# Helical minibinder designs against an archaeal Roadblock/LAMTOR2 protein

An arginine stood out at one end of the binding site, offering both a long side chain to lie against and a charged tip for hydrogen bonding. It belonged to the target, a Roadblock/LAMTOR2 domain-containing protein from Candidatus Bathyarchaeota archaeon. All complexes described here were computed models, and all binding outcomes were predictions drawn from them.

Target sequence: MELDGARVSKAELELAGKRCLALMLELPNACILLLSEGRLALGTLAIAMPPGPLTPSSTCVLGQRHSTLVRMLAERLATLKGKIALVSLRAEGPEAEVGARAIALFKEILEEGGRS

Starting minibinder: NSDELKKSVFSFIKKVKKIAGDDPEIDALIKAIIKVLEEEDDEEKKKEKVRVLYLKIIRVILRKI

Computed backbone of the complex, before any changes:
């Protein structure tokens, strides 16, 4: 789906009995990705810059739950897209299990975003 | 608690193998986690060491996506 050069992608998976949702808005200068379980809602939010020689690559803007994971996702998205990335993750449970579900959903939404 | 940690680690390993398949770098990190579970007696140090390692696994997977 496109509107004025912006692209919207969505994905839904069932992982370990949980409904996992992704929504990605790609703009010319930024990419915004929401990853959520149960229903689509805002969770821990991180912003990342594409890699640079002297700039920190990411920071958490809102929330602290799974902040390292969310920062890693934002950094990877910024690297892949070559632009500023914001990633939100709303999920509960042990960090390792949340991480496994999050990377599966992340992979799925990137595949959806790559289709023409 | 040690039992909860082991359950989470085994669940994570199973899911990661499905996502990444056979990967020597990930396999080495999985072996390192198992070694920590077997050898580290301090529950707080064990949790911290396991956390560092599973975050490294996630970073390796993300690099390949």
């Amino acid at each position: 789906m496109e509107l004025d050069g912006a692209r919207v992608s969505k994905a839904e998976l069932e992982l370990a009995g949980k409904r996992c949702l992704a929504l990605m808005l790609e703009l010319p200068n930024a990419c915004i990705l929401l990853l959520s379980e149960g229903r689509l809602a805002l969770g821990t939010l991180a912003i990342a810059m594409p890699p640079g020689p002297l700039t920190p690559s990411s920071t958490c803007v809102l929330g602290q739950r799974h902040s390292t994971l969310v920062r890693m996702l934002a950094e990877r998205l910024a690297t892949l897209k070559g632009k500023i990335a914001l990633v939100s993750l709303r999920a509960e449970g042990p960090e390792a299990e949340v991480g496994a579900r999050a990377i599966a959903l992340f992979k799925e939404i990137l595949e959806e975003g790559g289709r023409s | 608690n040690s039992d909860e940690l082991k359950k989470s680690v085994f669940s994570f390993i199973k899911k990661v193998k499905k996502i990444a398949g056979d990967d020597p770098e990930i396999d080495a990190l999985i072996k390192a986690i198992i070694k920590v579970l077997e050898e580290e007696d301090d529950e707080e140090k064990k949790k911290e060491k396991v956390r560092v390692l599973y975050l490294k696994i996630i970073r390796v997977i993300l690099r390949k996506i």

The binder had 65 residues, so any higher residue number belongs to the target. The site ran from that arginine, Arg76, across a nonpolar stretch including Met72, Ile103 and Ala100, to Glu95 and Glu97. The binder met it with its first and third helices. Each design was made from, and compared with, the best sequence so far, called the parent sequence.

## S11A

The replacement S11A gave a poorer predicted binder. In the binder's first helix, Ser11 had rested against target Glu97, whereas alanine made no lasting contact. Binder Ile65 also left Phe106. The serine hydroxyl may have suited this polar edge, and serine stayed.

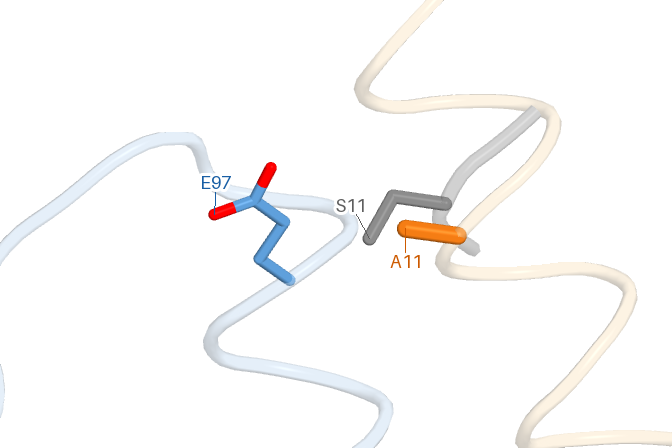
S11A beside target Glu97, with the old side chain in gray, the new one in orange and the target in blue. Only one of the repeated predictions is pictured each time, with dashes for its possible hydrogen bonds; the text counts only contacts that most of the models share.

## I58Q

With I58Q, the design was a far poorer predicted binder. Ile58, in the third helix, had sat among target Leu69, Met72, Gly99 and Ile103. The variant could not be placed reliably on the target, plausibly because an amide is costly to bury among nonpolar groups.

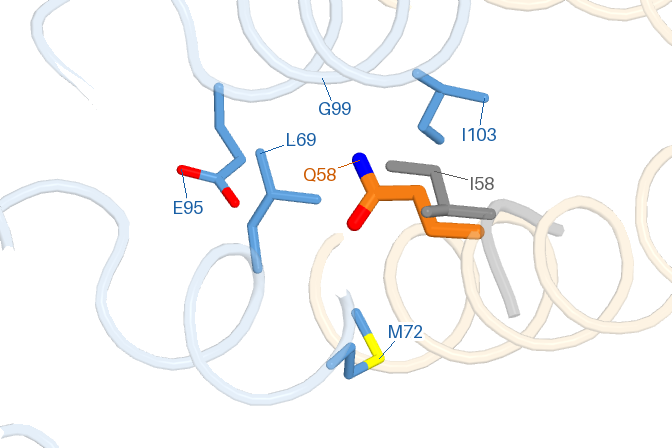
I58Q among target Leu69, Met72, Gly99 and Ile103.

## L62Q and R63Y

Combining L62Q with R63Y produced a much poorer predicted binder. Near the end of the third helix, Leu62 had touched target Met72, Leu73, Arg76 and Phe106, and both replaced residues had formed backbone hydrogen bonds with Arg76. No dependable complex emerged. Losing the nonpolar leucine was a likely cause, though the replacements were not separated.

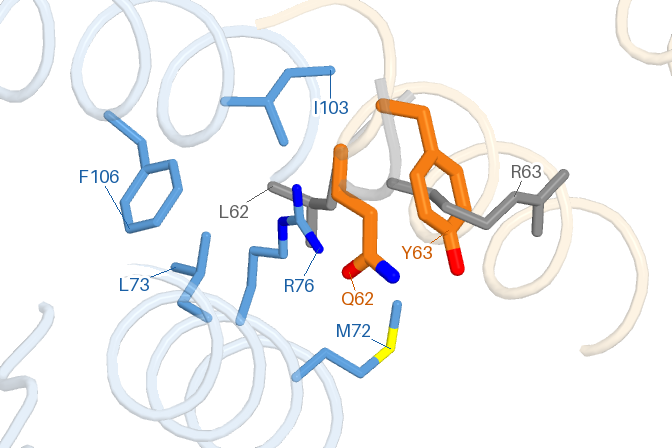
L62Q and R63Y, overlaid on the parent's pose, near target Met72, Leu73, Arg76 and Phe106.

## I58V

I58V made a better predicted binder and became part of the parent sequence. Valine, one carbon smaller, kept target Met72 and Ile103 but gave up Leu69 and Gly99. Binder Tyr54 now reached Gly99 and moved its hydrogen bond to the backbone of Glu95, while binder Arg51 settled against Glu95. A smaller side chain that remained nonpolar apparently let its neighbors fit more closely.

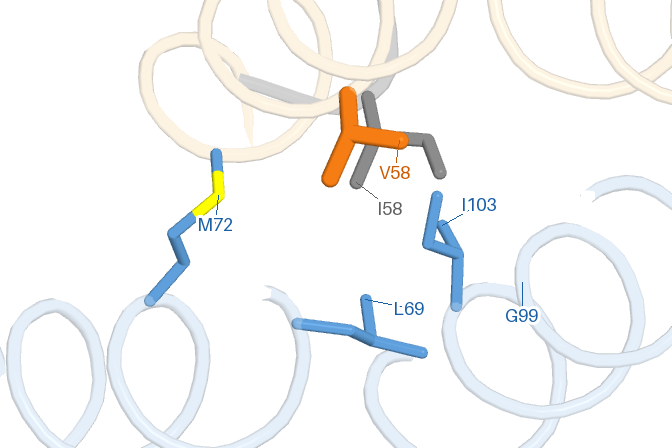
I58V with target Leu69, Met72, Gly99 and Ile103.

## K15I and K64L

The design carrying K15I and K64L was a better predicted binder, and both replacements were carried forward. In the first helix, Ile15 lay against target Ala100 as lysine had, and binder Ile19 gained Lys107. Position 64 had no persistent contact before or after. Isoleucine seemed a natural partner for alanine's methyl group, but neither replacement was tested alone.

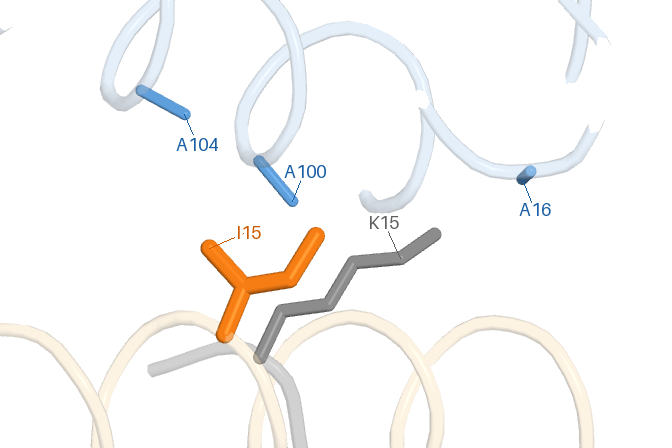
K15I with target Ala16, Ala100 and Ala104.

## D3A and R63N

D3A with R63N yielded a comparable predicted binder, leaving the parent sequence unchanged. Position 3 in the first helix stayed off the interface. Asn63 only grazed target Arg76, where Arg63 had made a backbone hydrogen bond, suggesting that this bond was dispensable here.

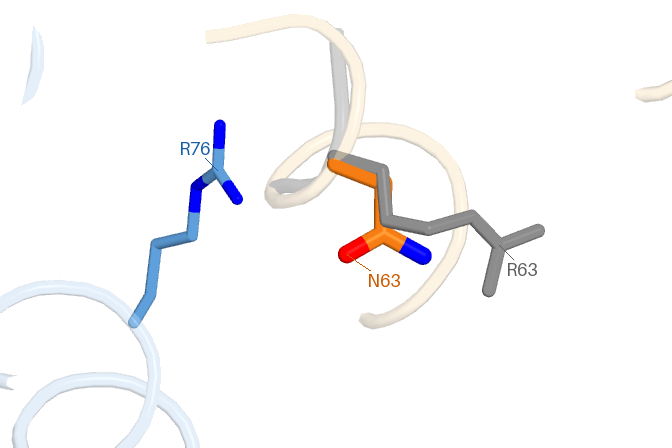
R63N next to target Arg76.

## S11T and Y54L

A far poorer predicted binder resulted from S11T and Y54L. Tyr54 in the third helix had spanned target Glu95, Ala96 and Gly99 and hydrogen bonded to the Glu95 backbone. Leucine retained only Ala96. Thr11 engaged Glu97 more fully than serine had, and binder Ile19 gained Ile103. Losing tyrosine's reach and hydroxyl probably outweighed these gains, although threonine could have contributed to the decline.

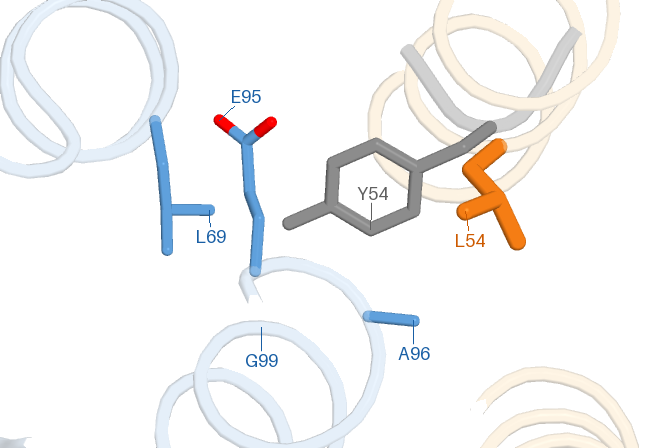
Y54L with target Leu69, Glu95, Ala96 and Gly99.

## I15S and L55D

Together, I15S and L55D gave a poorer predicted binder. Ser15 scarcely reached target Ala100, and position 55 in the third helix shifted from Thr68 to Met72. Nearby contacts rearranged, with binder Tyr54 losing Gly99 and Arg51 gaining a hydrogen bond to Thr68. Both replacements exchanged nonpolar surface for polar groups, so either might have been responsible.

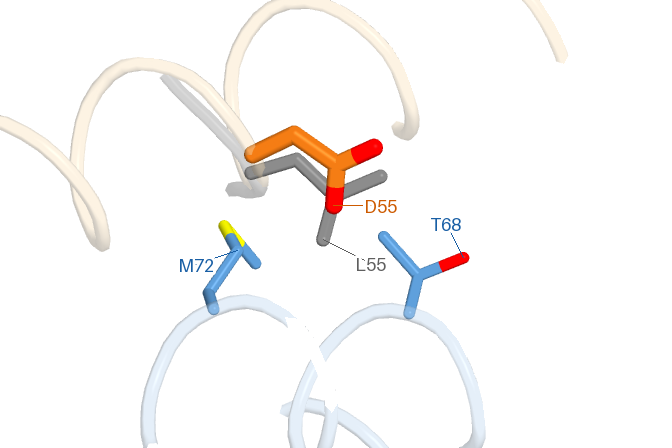
L55D near target Thr68 and Met72.

## R51N

The R51N design was a poorer predicted binder. From the third helix, Arg51 had lain along target Glu95 and formed a salt bridge with it. Short, neutral asparagine hardly met the glutamate, which suggested that length and positive charge were useful here.

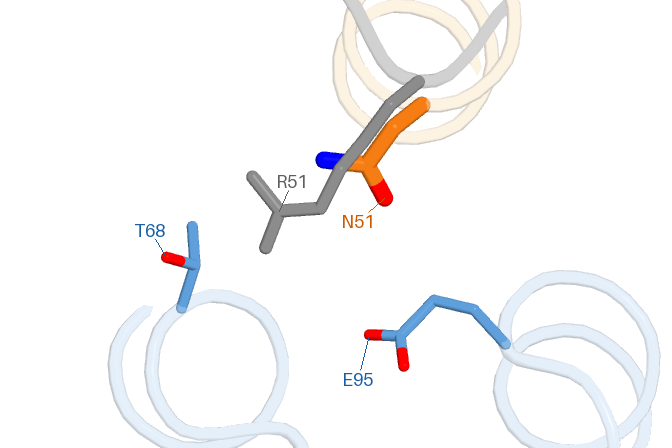
R51N near target Thr68 and Glu95.

## L62M

L62M led to a poorer predicted binder. Methionine kept target Leu73 and Arg76, including the backbone hydrogen bond, but traded Met72 and Phe106 for Ile103. Binder Tyr54 also lost its bond to the Glu95 backbone. Since both side chains are nonpolar, leucine's particular shape probably mattered.

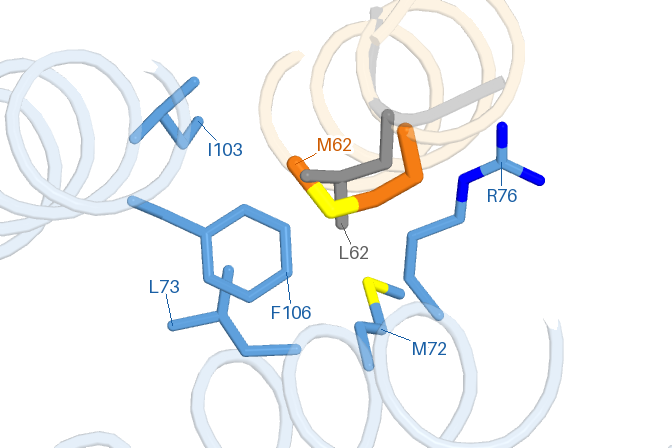
L62M among target Met72, Leu73, Arg76, Ile103 and Phe106.

## F12Y

Adding a hydroxyl through F12Y made a much poorer predicted binder. This first-helix position touched target Ala96 and Ala100 with either ring, and the only loss was between binder Ile19 and Lys107. The contacts did not explain so large a decline, though the hydroxyl may have lacked a partner on this nonpolar surface.

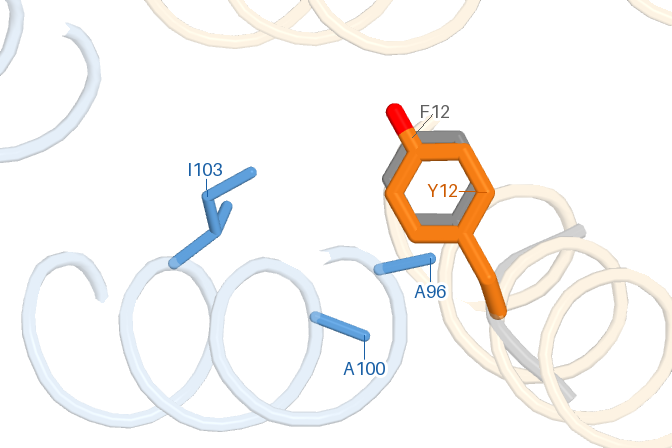
F12Y with target Ala96, Ala100 and Ile103.

## R51V and Y54F

The pairing of R51V and Y54F was a far poorer predicted binder. It removed both the charge that had paired with target Glu95 and the hydroxyl that had presumably bonded to its backbone. The binder's placement became uncertain, consistent with a role for polar anchoring there, but each replacement's share remained unknown.

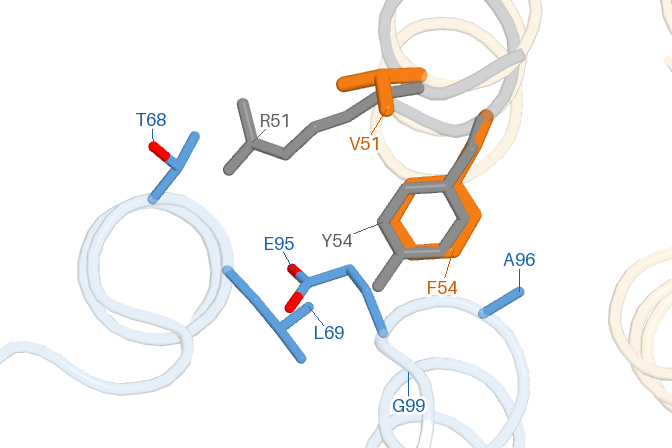
R51V and Y54F near target Thr68, Leu69, Glu95, Ala96 and Gly99.

## L55M

With L55M alone, the design became a much poorer predicted binder. Methionine met target Thr68 just as leucine had, while binder Arg51 lost its close packing with Glu95. These modest differences left the size of the effect unexplained.

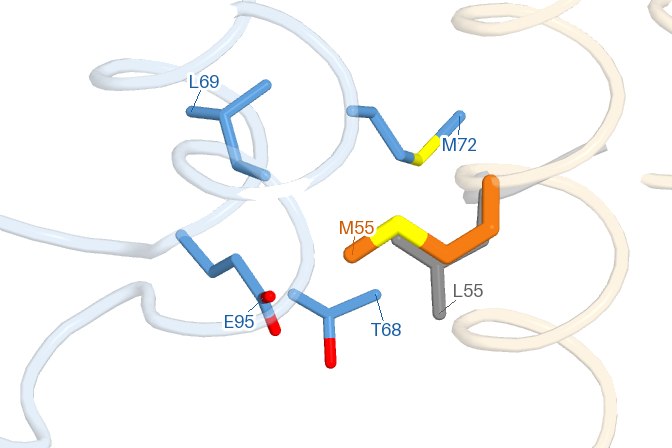
L55M with target Thr68, Leu69, Met72 and Glu95.

## F12A and I61V

F12A and I61V produced a better predicted binder, which became the parent sequence. Ala12 kept target Ala96 but released Ala100, and Val61 in the third helix only brushed Ile103. Other binder residues filled in, Val16 on Ala100 and Ile19 on Ile103. Tyr54 left Glu95 and Gly99 and hydrogen bonded to the Ala96 backbone. Reduced bulk may have let the helices settle differently, though neither replacement could be credited alone.

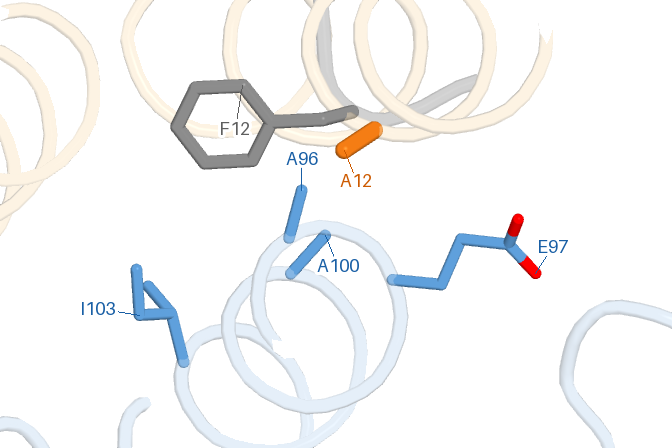
F12A with target Ala96, Glu97, Ala100 and Ile103.

## A12Q

A12Q turned the new parent sequence into a far poorer predicted binder. Alanine had rested on target Ala96, whereas the glutamine variant had no reliably modeled arrangement. As with tyrosine, a sizable side chain with a polar tip seemed ill suited to the target's alanine patch.

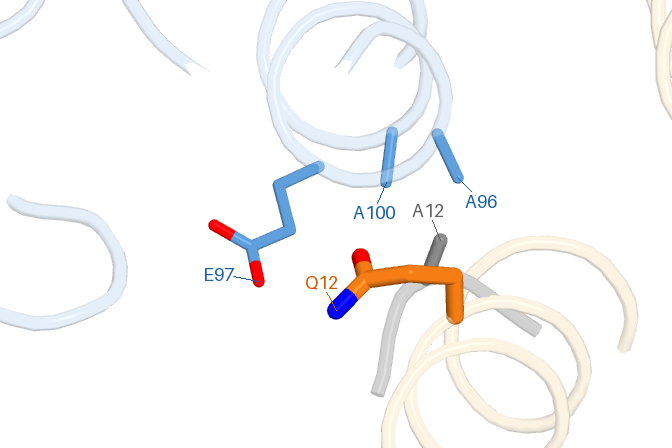
A12Q near target Ala96, Glu97 and Ala100.

## L62I and I65D

The design with L62I and I65D was a much poorer predicted binder. Ile62 held target Met72, Arg76 and Ile103 but lost Leu73 and Phe106. At the binder's tail, Asp65 made only glancing contact with Lys107, against which isoleucine had lain. Opposite charges thus produced no salt bridge, and a new backbone hydrogen bond between binder Val61 and Lys107 did not compensate. Either packing loss could have mattered.

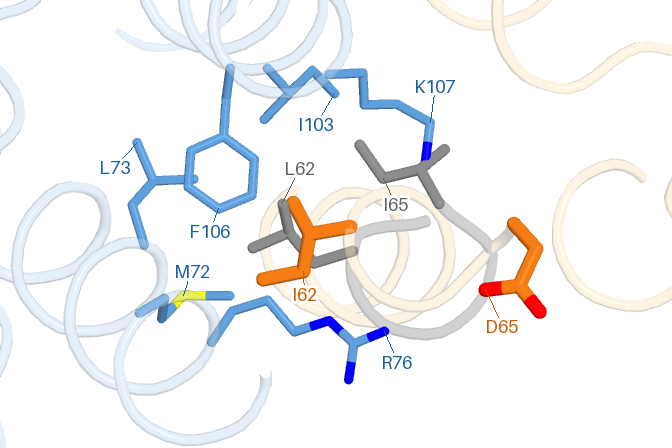
L62I and I65D with target Met72, Leu73, Arg76, Phe106 and Lys107.

## S8Q and Y54T

A poorer predicted binder came from S8Q with Y54T. In the parent sequence, Ser8 of the first helix touched target Pro94 and Glu97 and hydrogen bonded to the latter. Glutamine kept the contacts without the bond. Thr54 likewise stayed on Ala96 but lacked tyrosine's bonds to the Ala96 and Ala100 backbone. These combined losses apparently outweighed broader packing by binder Leu55.

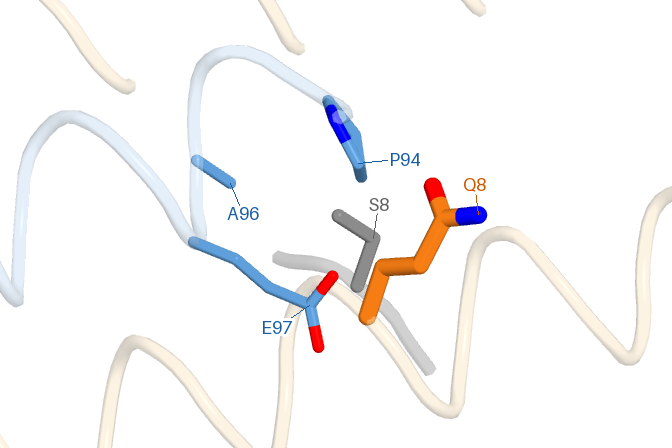
S8Q near target Pro94, Ala96 and Glu97.

## S8N and R63D

S8N and R63D gave a poorer predicted binder. Asn8 remained against target Pro94 and Glu97 but lost serine's hydrogen bond, while Asp63 preserved the backbone bond with Arg76. That pointed toward position 8, although an effect of reversing the charge at 63 could not be excluded.

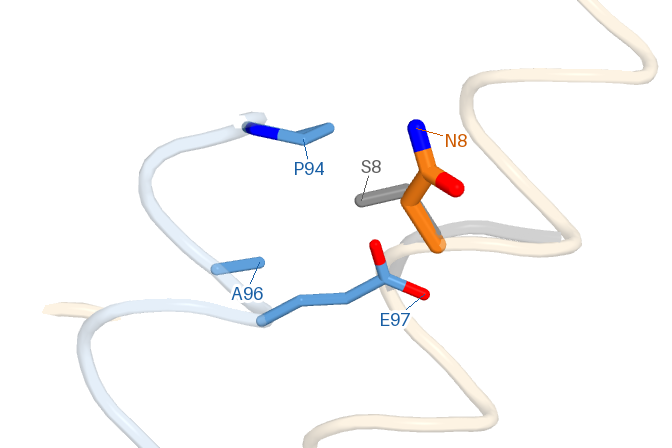
S8N beside target Pro94, Ala96 and Glu97.

## I15L and R51L

With I15L and R51L, the design was a far poorer predicted binder. Leu15 kept target Ala100 and added Arg101. Leu51 still touched Glu95 but could supply neither arginine's salt bridge nor its hydrogen bond to Thr68. Binder Ser8 also lost its bond to Glu97, and Ile19 left Lys107. The earlier R51N result made the missing arginine a likely contributor.

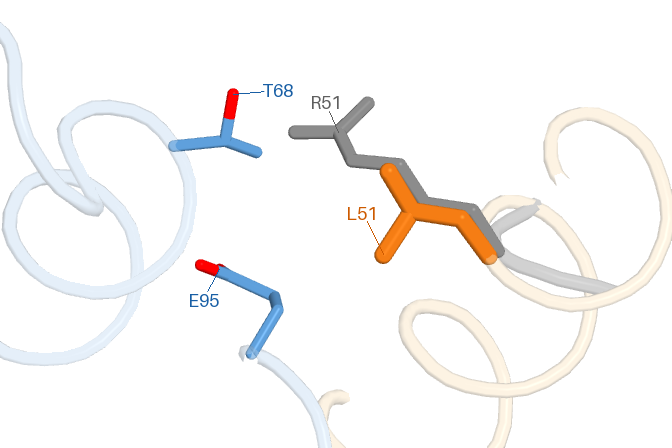
R51L beside target Thr68 and Glu95.

## The design with F12A, K15I, I58V, I61V and K64L

The best design overall carried these five replacements. It was a far better predicted binder than the starting sequence, and its interface was modeled with confidence.

Final sequence: NSDELKKSVFSAIKIVKKIAGDDPEIDALIKAIIKVLEEEDDEEKKKEKVRVLYLKIVRVVLRLI

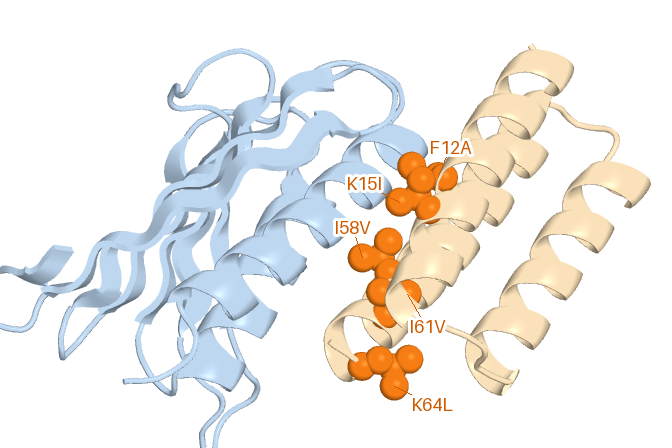
The final complex, with the target in pale blue, the binder in pale orange and side chains that differ from the start as orange spheres.

## What the predictions favored

At the center of the site, the predictions favored nonpolar binder side chains of particular shapes. Valine at 58 suited target Met72 and Ile103, while leucine at 62 also reached Leu73, Arg76 and Phe106. Leucine was preferred at 55, against Thr68. Over the target's Ala96, Ala100 and Ala104, the favored surface combined a small Ala12, introduced alongside Val61, with aliphatic Ile15, Val16 and Ile19.

At the acidic end, the models favored polar anchors on the binder: Arg51 for a salt bridge to Glu95, Tyr54 for hydrogen bonds to the target backbone, and serines at 8 and 11 near Glu97. The evidence for positions 8, 15 and 54 came only from paired replacements.

The predictions argued against polar tips at 12 and 58, against removing the arginine at 51, and against treating nonpolar residues as interchangeable, since even methionine in place of leucine at 55 or 62 gave a poorer predicted binder.